Nanobody design against a Sphingomonas VapC toxin

The target was a VapC family toxin from a type II toxin-antitoxin system of Sphingomonas.

Target sequence: MRILLDTHFLIWLATDDQVLSRAEQRLLKAADTTILLSTISIWELRVKEAAQARRGKTEPALLAGDAITFARLNELPILAPHVDDYAAPLVPPITHTDPFDEMLLVHAQQLGAKLLTRDDRLSGHALAASPV

Starting nanobody, numbered sequentially along the chain: QVQLQESGGGLVQAGGSLRLSCAASGSIYRKLINGWYRQAPGKQRELVAAIKVIKGIKYANSVKGRFTISRDNAANTVYLQMNSLKPEDTAVYYCNVFVLSRGGRIYEYWGQGTQVTVSS

Co-folded model of the target and the binder:
Amino acid sequence: MRILLDTHFLIWLATDDQVLSRAEQRLLKAADTTILLSTISIWELRVKEAAQARRGKTEPALLAGDAITFARLNELPILAPHVDDYAAPLVPPITHTDPFDEMLLVHAQQLGAKLLTRDDRLSGHALAASPV
Amino acid sequence: QVQLQESGGGLVQAGGSLRLSCAASGSIYRKLINGWYRQAPGKQRELVAAIKVIKGIKYANSVKGRFTISRDNAANTVYLQMNSLKPEDTAVYYCNVFVLSRGGRIYEYWGQGTQVTVSS
Repeated sequence: MRILLDTHFLIWLATDDQVLSRAEQRLLKAADTTILLSTISIWELRVKEAAQARRGKTEPALLAGDAITFARLNELPILAPHVDDYAAPLVPPITHTDPFDEMLLVHAQQLGAKLLTRDDRLSGHALAASPV
Repeated sequence: QVQLQESGGGLVQAGGSLRLSCAASGSIYRKLINGWYRQAPGKQRELVAAIKVIKGIKYANSVKGRFTISRDNAANTVYLQMNSLKPEDTAVYYCNVFVLSRGGRIYEYWGQGTQVTVSS
């Protein structure tokens, strides 16, 4: 099974993997699970860092460059969407979500993967994985 | 700052066993990876074993089935159990740790090393 992490799961793996449920840990540890990361999550971390700086917060949980280091140390591939993926329709479509979540779903679609997420707005989507 | 102290090295006969320990001291927010490396005279430093956050434990092919890495989080100590030792295992063994700081940065720390000598 191919699993694309959403940005929260990337942060949680690096900062405190005990936040993961038993079902989530079992999914990620399974021998037949391929764990993938998206450059969209690296961009989202950069955006979060800038937003935290504007609010005077100077201690982000995980910097974008250090997320890349974390992925390399744990042999987790970081993949970029193809240029065509940015224009690809999401099937099935979603009604409302932030652009990072939408693009992560499109990226999962093109990778033949499921997006691991806890977002209630996404958990019913055919491309979402939300193990319980 | 994190400081690492290796112990348990020494001289051992081929076929024997040793257990290396690496105790960490200092303020550690989050450990990401613990590893053991070795360097024989005239050779490059090579990975022996590592404990990762995901994908589990990795061993060098040359030590699989003979060496076991483990960790005691309460003692802030990582171990390398080395069984069925061979003269080719003779090297200085180094432990390392990758840690995440509260500022979201990853730092790498190394110990000073401990000598393992395996005689014929």

All structures and binding outcomes here were predicted by computation, and none was measured in an experiment.

1. As long as F98→L + G104→S was included, the binder was predicted to fall far short of the starting design. In CDR3, F98 had rested against target L73, a contact the smaller leucine did not keep. G104 had formed backbone hydrogen bonds with target P60 and L63, whereas serine bonded to G65, D66 and T69. The binder shifted, and its CDR1 residue R30 lost its bonds to target L13, A14 and D17. Either mutation could have been responsible, and the starting design remained the current lead.

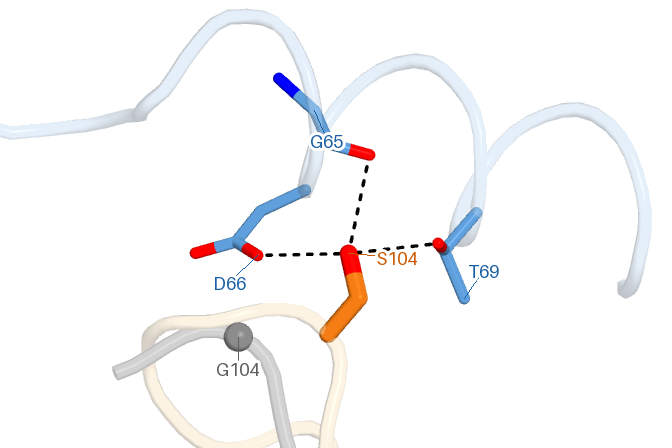
G104→S near target G65, D66 and T69, with the old binder laid onto the new pose, the old side chain gray, the new one orange and target residues blue. The close-ups each come from a single predicted structure, whose polar contacts are dashed; only those that persist from model to model count as bonds in the text.

2. This candidate modeled L32→H + I54→L + R105→P + I106→N, which appeared to impair binding severely. Binder L32 and I106 had both covered target F70, and their polar replacements did not. Proline gave up R105's contacts with target L63 and D66, and in the shifted pose CDR2 residue 54 lay against target L13 and L28, without its backbone bond to N74. Lost hydrophobic packing was a plausible cause, though no mutation was isolated. None was kept.

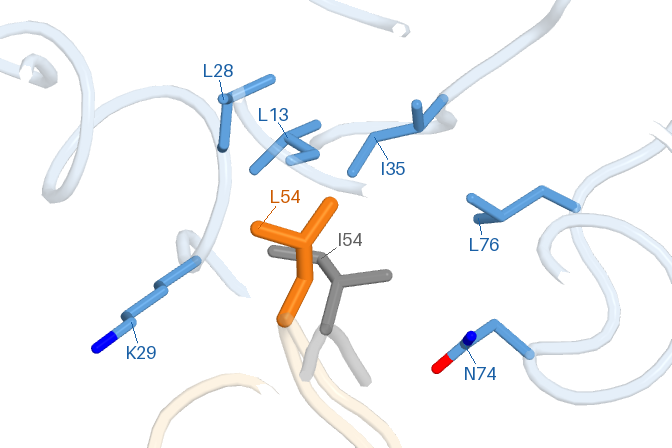
I54→L among target L13, L28, I35, N74 and L76.

3. Once K55→V + F98→Y + V99→I + G104→Y was made, the binder was expected to grip the target more tightly than the current lead. Y104 exchanged glycine's backbone bonds for broad contact with target T15, P60, A61 and L62, a largely nonpolar patch suited to an aromatic ring. In CDR2, V55 settled against target N74, which lysine had only grazed. Y98 still met target L73, I99 had no stable partner, and binder R105 gained a salt bridge to target D66. The credit could not be divided, and all four mutations entered the new lead.

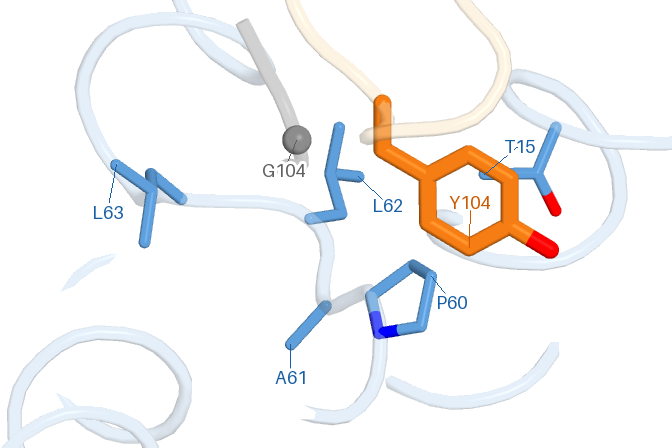
G104→Y beside target T15, P60, A61, L62 and L63.

4. With R102→Q + I106→R, the binder was predicted to grip far worse than the current lead. Both sites lay in CDR3. R102 had only brushed target P60, but I106 had nestled against the target helix at D66, T69 and F70, with a backbone hydrogen bond to D66. A long, charged side chain probably suited that spot poorly, although the candidate could not be placed reliably enough to show this.

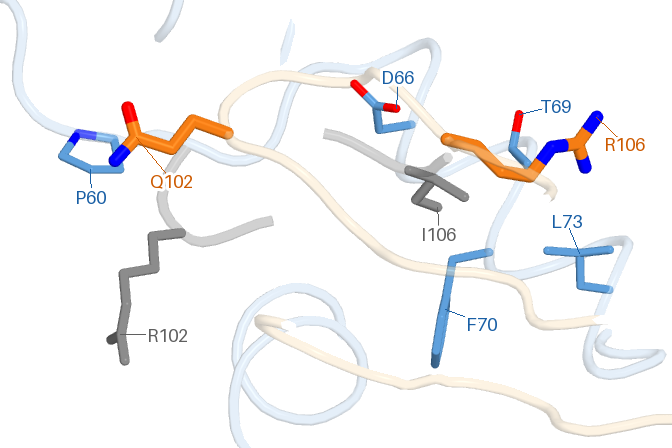
I106→R + R102→Q laid onto the earlier design's pose, with target P60, D66, T69 and F70.

5. The thing to know about L32→F + I106→M was that it greatly weakened the modeled interaction. F32 still touched target F70, and M106 reached D66 and F70, but the T69 contact and the backbone bond to D66 disappeared. Binder R30 and I54 also lost hydrogen bonds to target L13 and N74, respectively. Both replacements were hydrophobic, which suggested that shape mattered too at one or both positions.

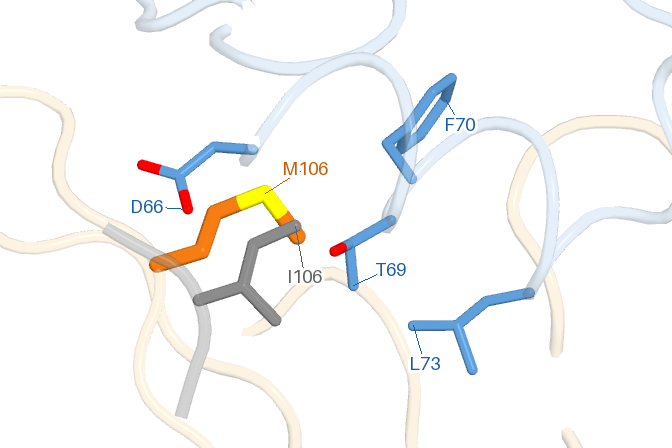
I106→M against target D66, T69, F70 and L73.

6. As long as it carried R30→S + I106→N, the binder was expected to underperform the current lead by a wide margin. R30 had hydrogen-bonded to the backbone of target L13 and A14 and paired with D17, a role for which serine lacks both reach and charge. Asparagine put a polar amide where I106 had met target F70. No dependable pose emerged, so damage at either site remained an inference.

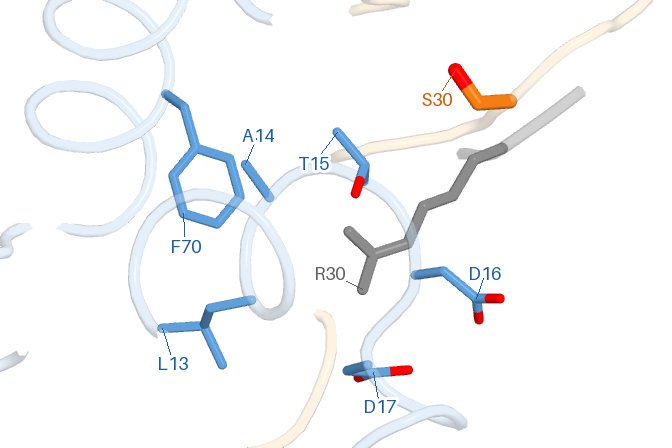
R30→S laid onto the earlier design's pose, near target L13, A14 and D17.

7. The mutations modeled here were V55→H + G103→F, and they appeared to impair binding. Histidine only skimmed target N74 and L76, giving up valine's closer fit against N74. In CDR3, F103 stayed at the fringe of target P60 and A61, as glycine had, so its ring added no packing. The cost may have come from the looser contact at 55 or from losing glycine's flexibility.

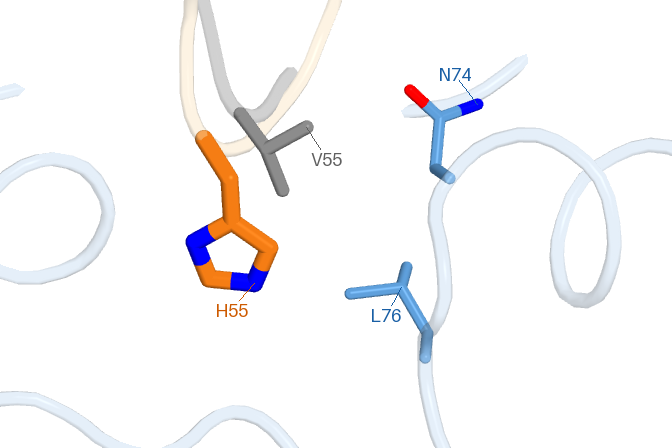
V55→H beside target N74 and L76.

8. Once I54→L + V55→T was made, the predicted grip was about as tight as that of the current lead. Leucine reproduced isoleucine's contacts with target L13, F70, N74 and L76, including the backbone bond to N74, while threonine touched N74 more lightly than valine had. Binder position 54 thus seemed to accept either aliphatic isomer. The pair was not carried forward.

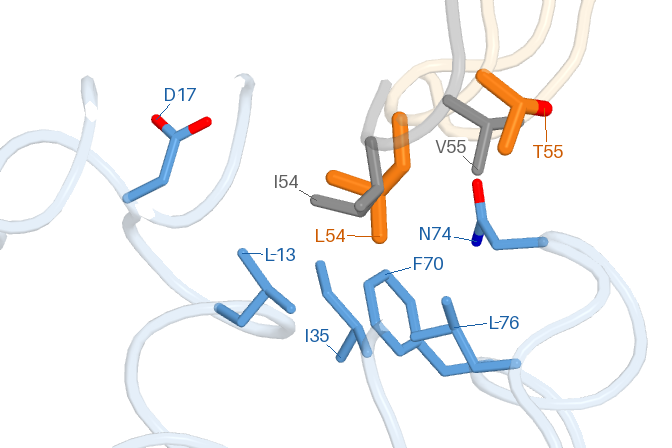
I54→L + V55→T with target L13, F70, N74 and L76.

9. With R105→V, the binder gripped the target worse in the prediction. Arginine had lain along target L63 and formed a salt bridge with D66, while the short, neutral valine scarcely reached D66. This single mutation showed that the side chain at 105 mattered, probably through its length, its charge or both.

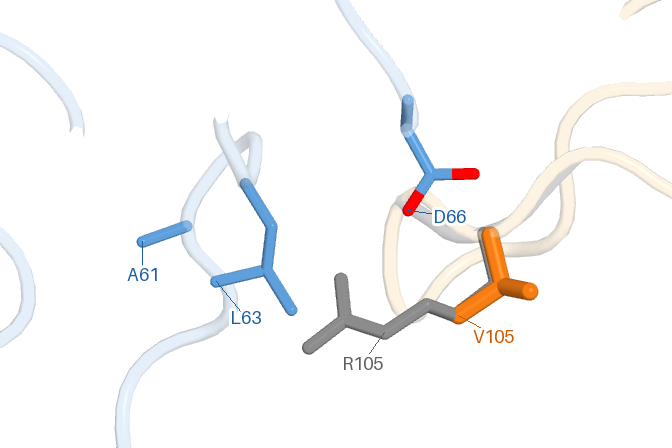
R105→V near target A61, L63 and D66.

10. The main point about R105→Y was that it sharply weakened the predicted interaction. The binder had no trustworthy placement, leaving no new contacts to read. Like valine, tyrosine could not form a salt bridge with target D66, and its rigid ring may have been harder to fit beside target L63 than arginine's flexible chain. R105 stayed.

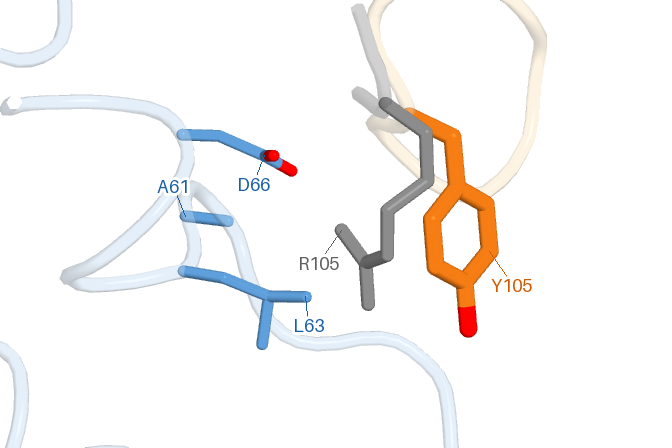
R105→Y near target A61, L63 and D66.

11. As long as R30→L + K58→N + Y98→R + Y104→R was present, the binder was predicted to trail the current lead badly. L30 touched target A14, T15 and L62 but lacked arginine's polar bonds. N58 lost a faint contact with target E75, and R98 no longer met target L73. In a shifted pose, R104 left the tyrosine's patch for target G65, D66 and T69, close to the like charge of target R72. Its new hydrogen bonds apparently could not offset the combined losses and possible repulsion.

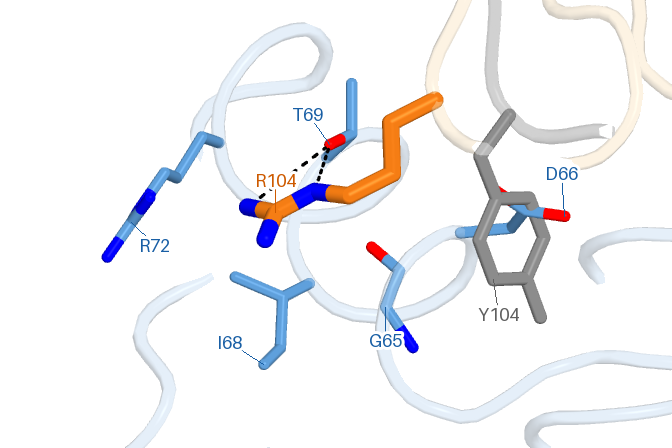
Y104→R with target G65, D66, T69 and R72, the old binder laid onto the new pose.

12. Modeled in this case was I54→Y + Y98→S + Y104→G + R105→Q, which appeared to impair binding greatly. The complex was too uncertain to interpret. The mutations removed the rings that had covered target L73 and the patch around P60, along with the charge facing target D66. Tyrosine may also have been too bulky for the space I54 had filled by target L13 and F70, but these effects could not be separated.

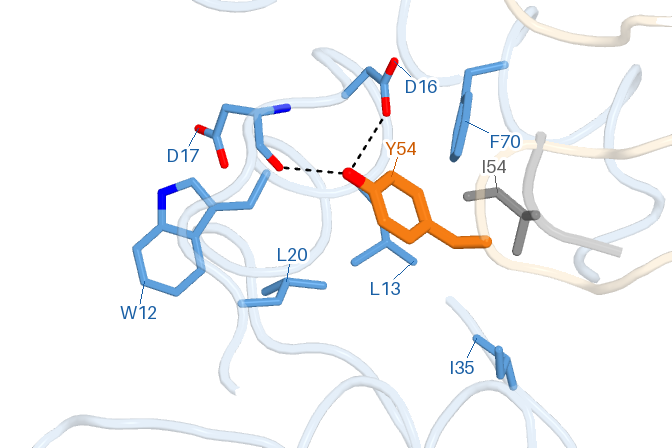
I54→Y among target W12, L13, I35 and F70.

13. Once K52→I was made, the binder was predicted to hold the target more tightly than the current lead did. This CDR2 lysine had hydrogen-bonded to the backbone of target L73 and formed a salt bridge with E75. Isoleucine gave up both and leaned on target N74, while binder I54 lost touch with target L76. Lysine's bonds may have done little to repay the cost of shedding water, making nonpolar packing more useful here. This candidate became the current lead.

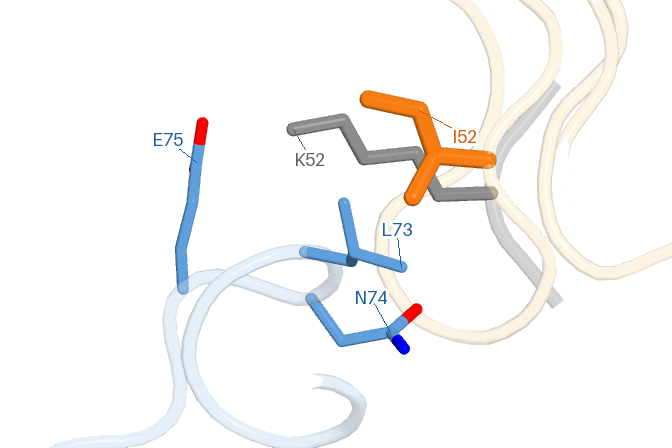
K52→I beside target L73, N74 and E75.

14. With Y29→F + I54→V + Y98→L + Y104→V, the computed grip was far worse. No reliable arrangement of the complex was found. In CDR1, phenylalanine lacked the hydroxyl with which Y29 had bonded to the backbone of target T15. The other mutations shrank side chains that had covered target F70, L73 and the P60 patch, so thinner packing was a reasonable but unconfirmed explanation.

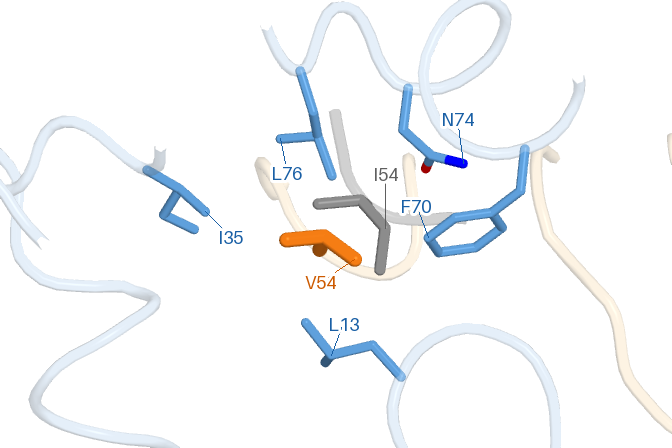
I54→V among target L13, I35, F70, N74 and L76.

15. The thing to know about I33→L + V55→Y was that it strengthened the predicted interaction. Y55 kept valine's contacts with target N74 and E75 and added a hydrogen bond from its own backbone to N74. In CDR1, L33 eased away from target L73 while neighboring L32 came into contact with it. Either adjustment could have helped, and both mutations were carried forward.

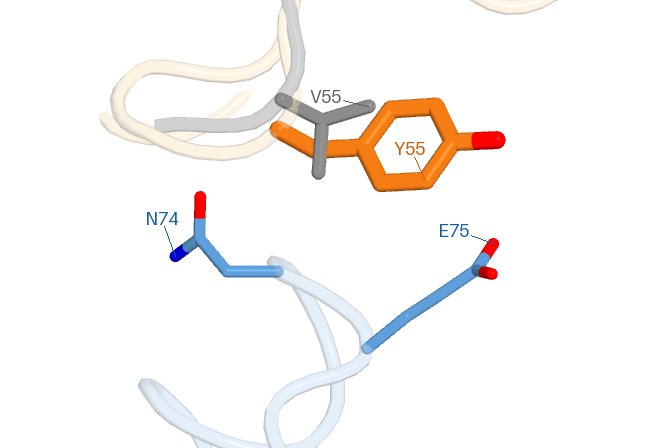
V55→Y beside target N74 and E75.

16. As long as L32→A + G103→S + R105→M + I106→R was included, the binder was expected to fall well behind the current lead. Its position on the target was unresolved. Alanine removed most of the side chain that had covered target F70 and L73, and arginine again put charge at the hydrophobic position 106, both plausible causes. R105 had rested on target L63 and G103 had hardly met the target, but their share was unknown. The lead was unchanged.

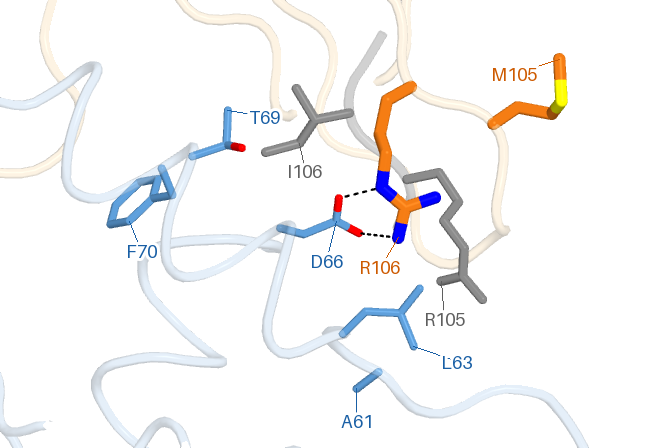
I106→R + R105→M with target L63, D66, T69 and F70.

The best design was candidate 15, which carried I33→L + K52→I + K55→Y + F98→Y + V99→I + G104→Y. It was predicted to bind far better than the starting nanobody, with a confidently modeled interface.

Final sequence: QVQLQESGGGLVQAGGSLRLSCAASGSIYRKLLNGWYRQAPGKQRELVAAIIVIYGIKYANSVKGRFTISRDNAANTVYLQMNSLKPEDTAVYYCNVYILSRGYRIYEYWGQGTQVTVSS

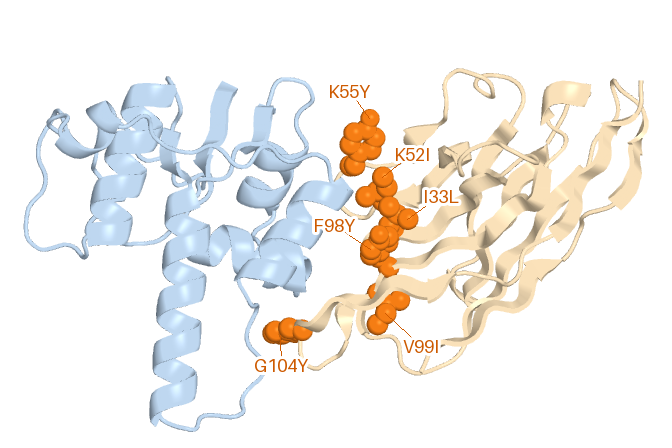
The whole final complex, with the target pale blue, the binder pale orange and side chains that differ from the start as orange spheres.

The predictions favored hydrophobic cover for the target helix running from D66 to N74. Binder I106 met target D66, T69 and F70, binder L32 covered F70 and L73, and an aromatic residue at 98 rested on L73. CDR2 gathered around target N74, doing best with isoleucine at 52, isoleucine or leucine at 54, and tyrosine at 55, which was tested only alongside L33. Around that core, the favored designs kept R30 for target D17 and the nearby backbone, Y104 for target T15, P60 and A61, and R105 beside target L63. Arginine outperformed valine and tyrosine at 105, although its salt bridge to target D66 was absent from the final model. Binder Y29 and L100 added contacts with target T15, and K58 paired with target E75.

The predictions disfavored replacing R105, and also candidates that replaced I106, L32 or R30 or removed the ring at 98 or 104, though those changes were seen only in combinations. Every candidate that shifted the pose fared much worse in predicted binding, even when it gained new hydrogen bonds.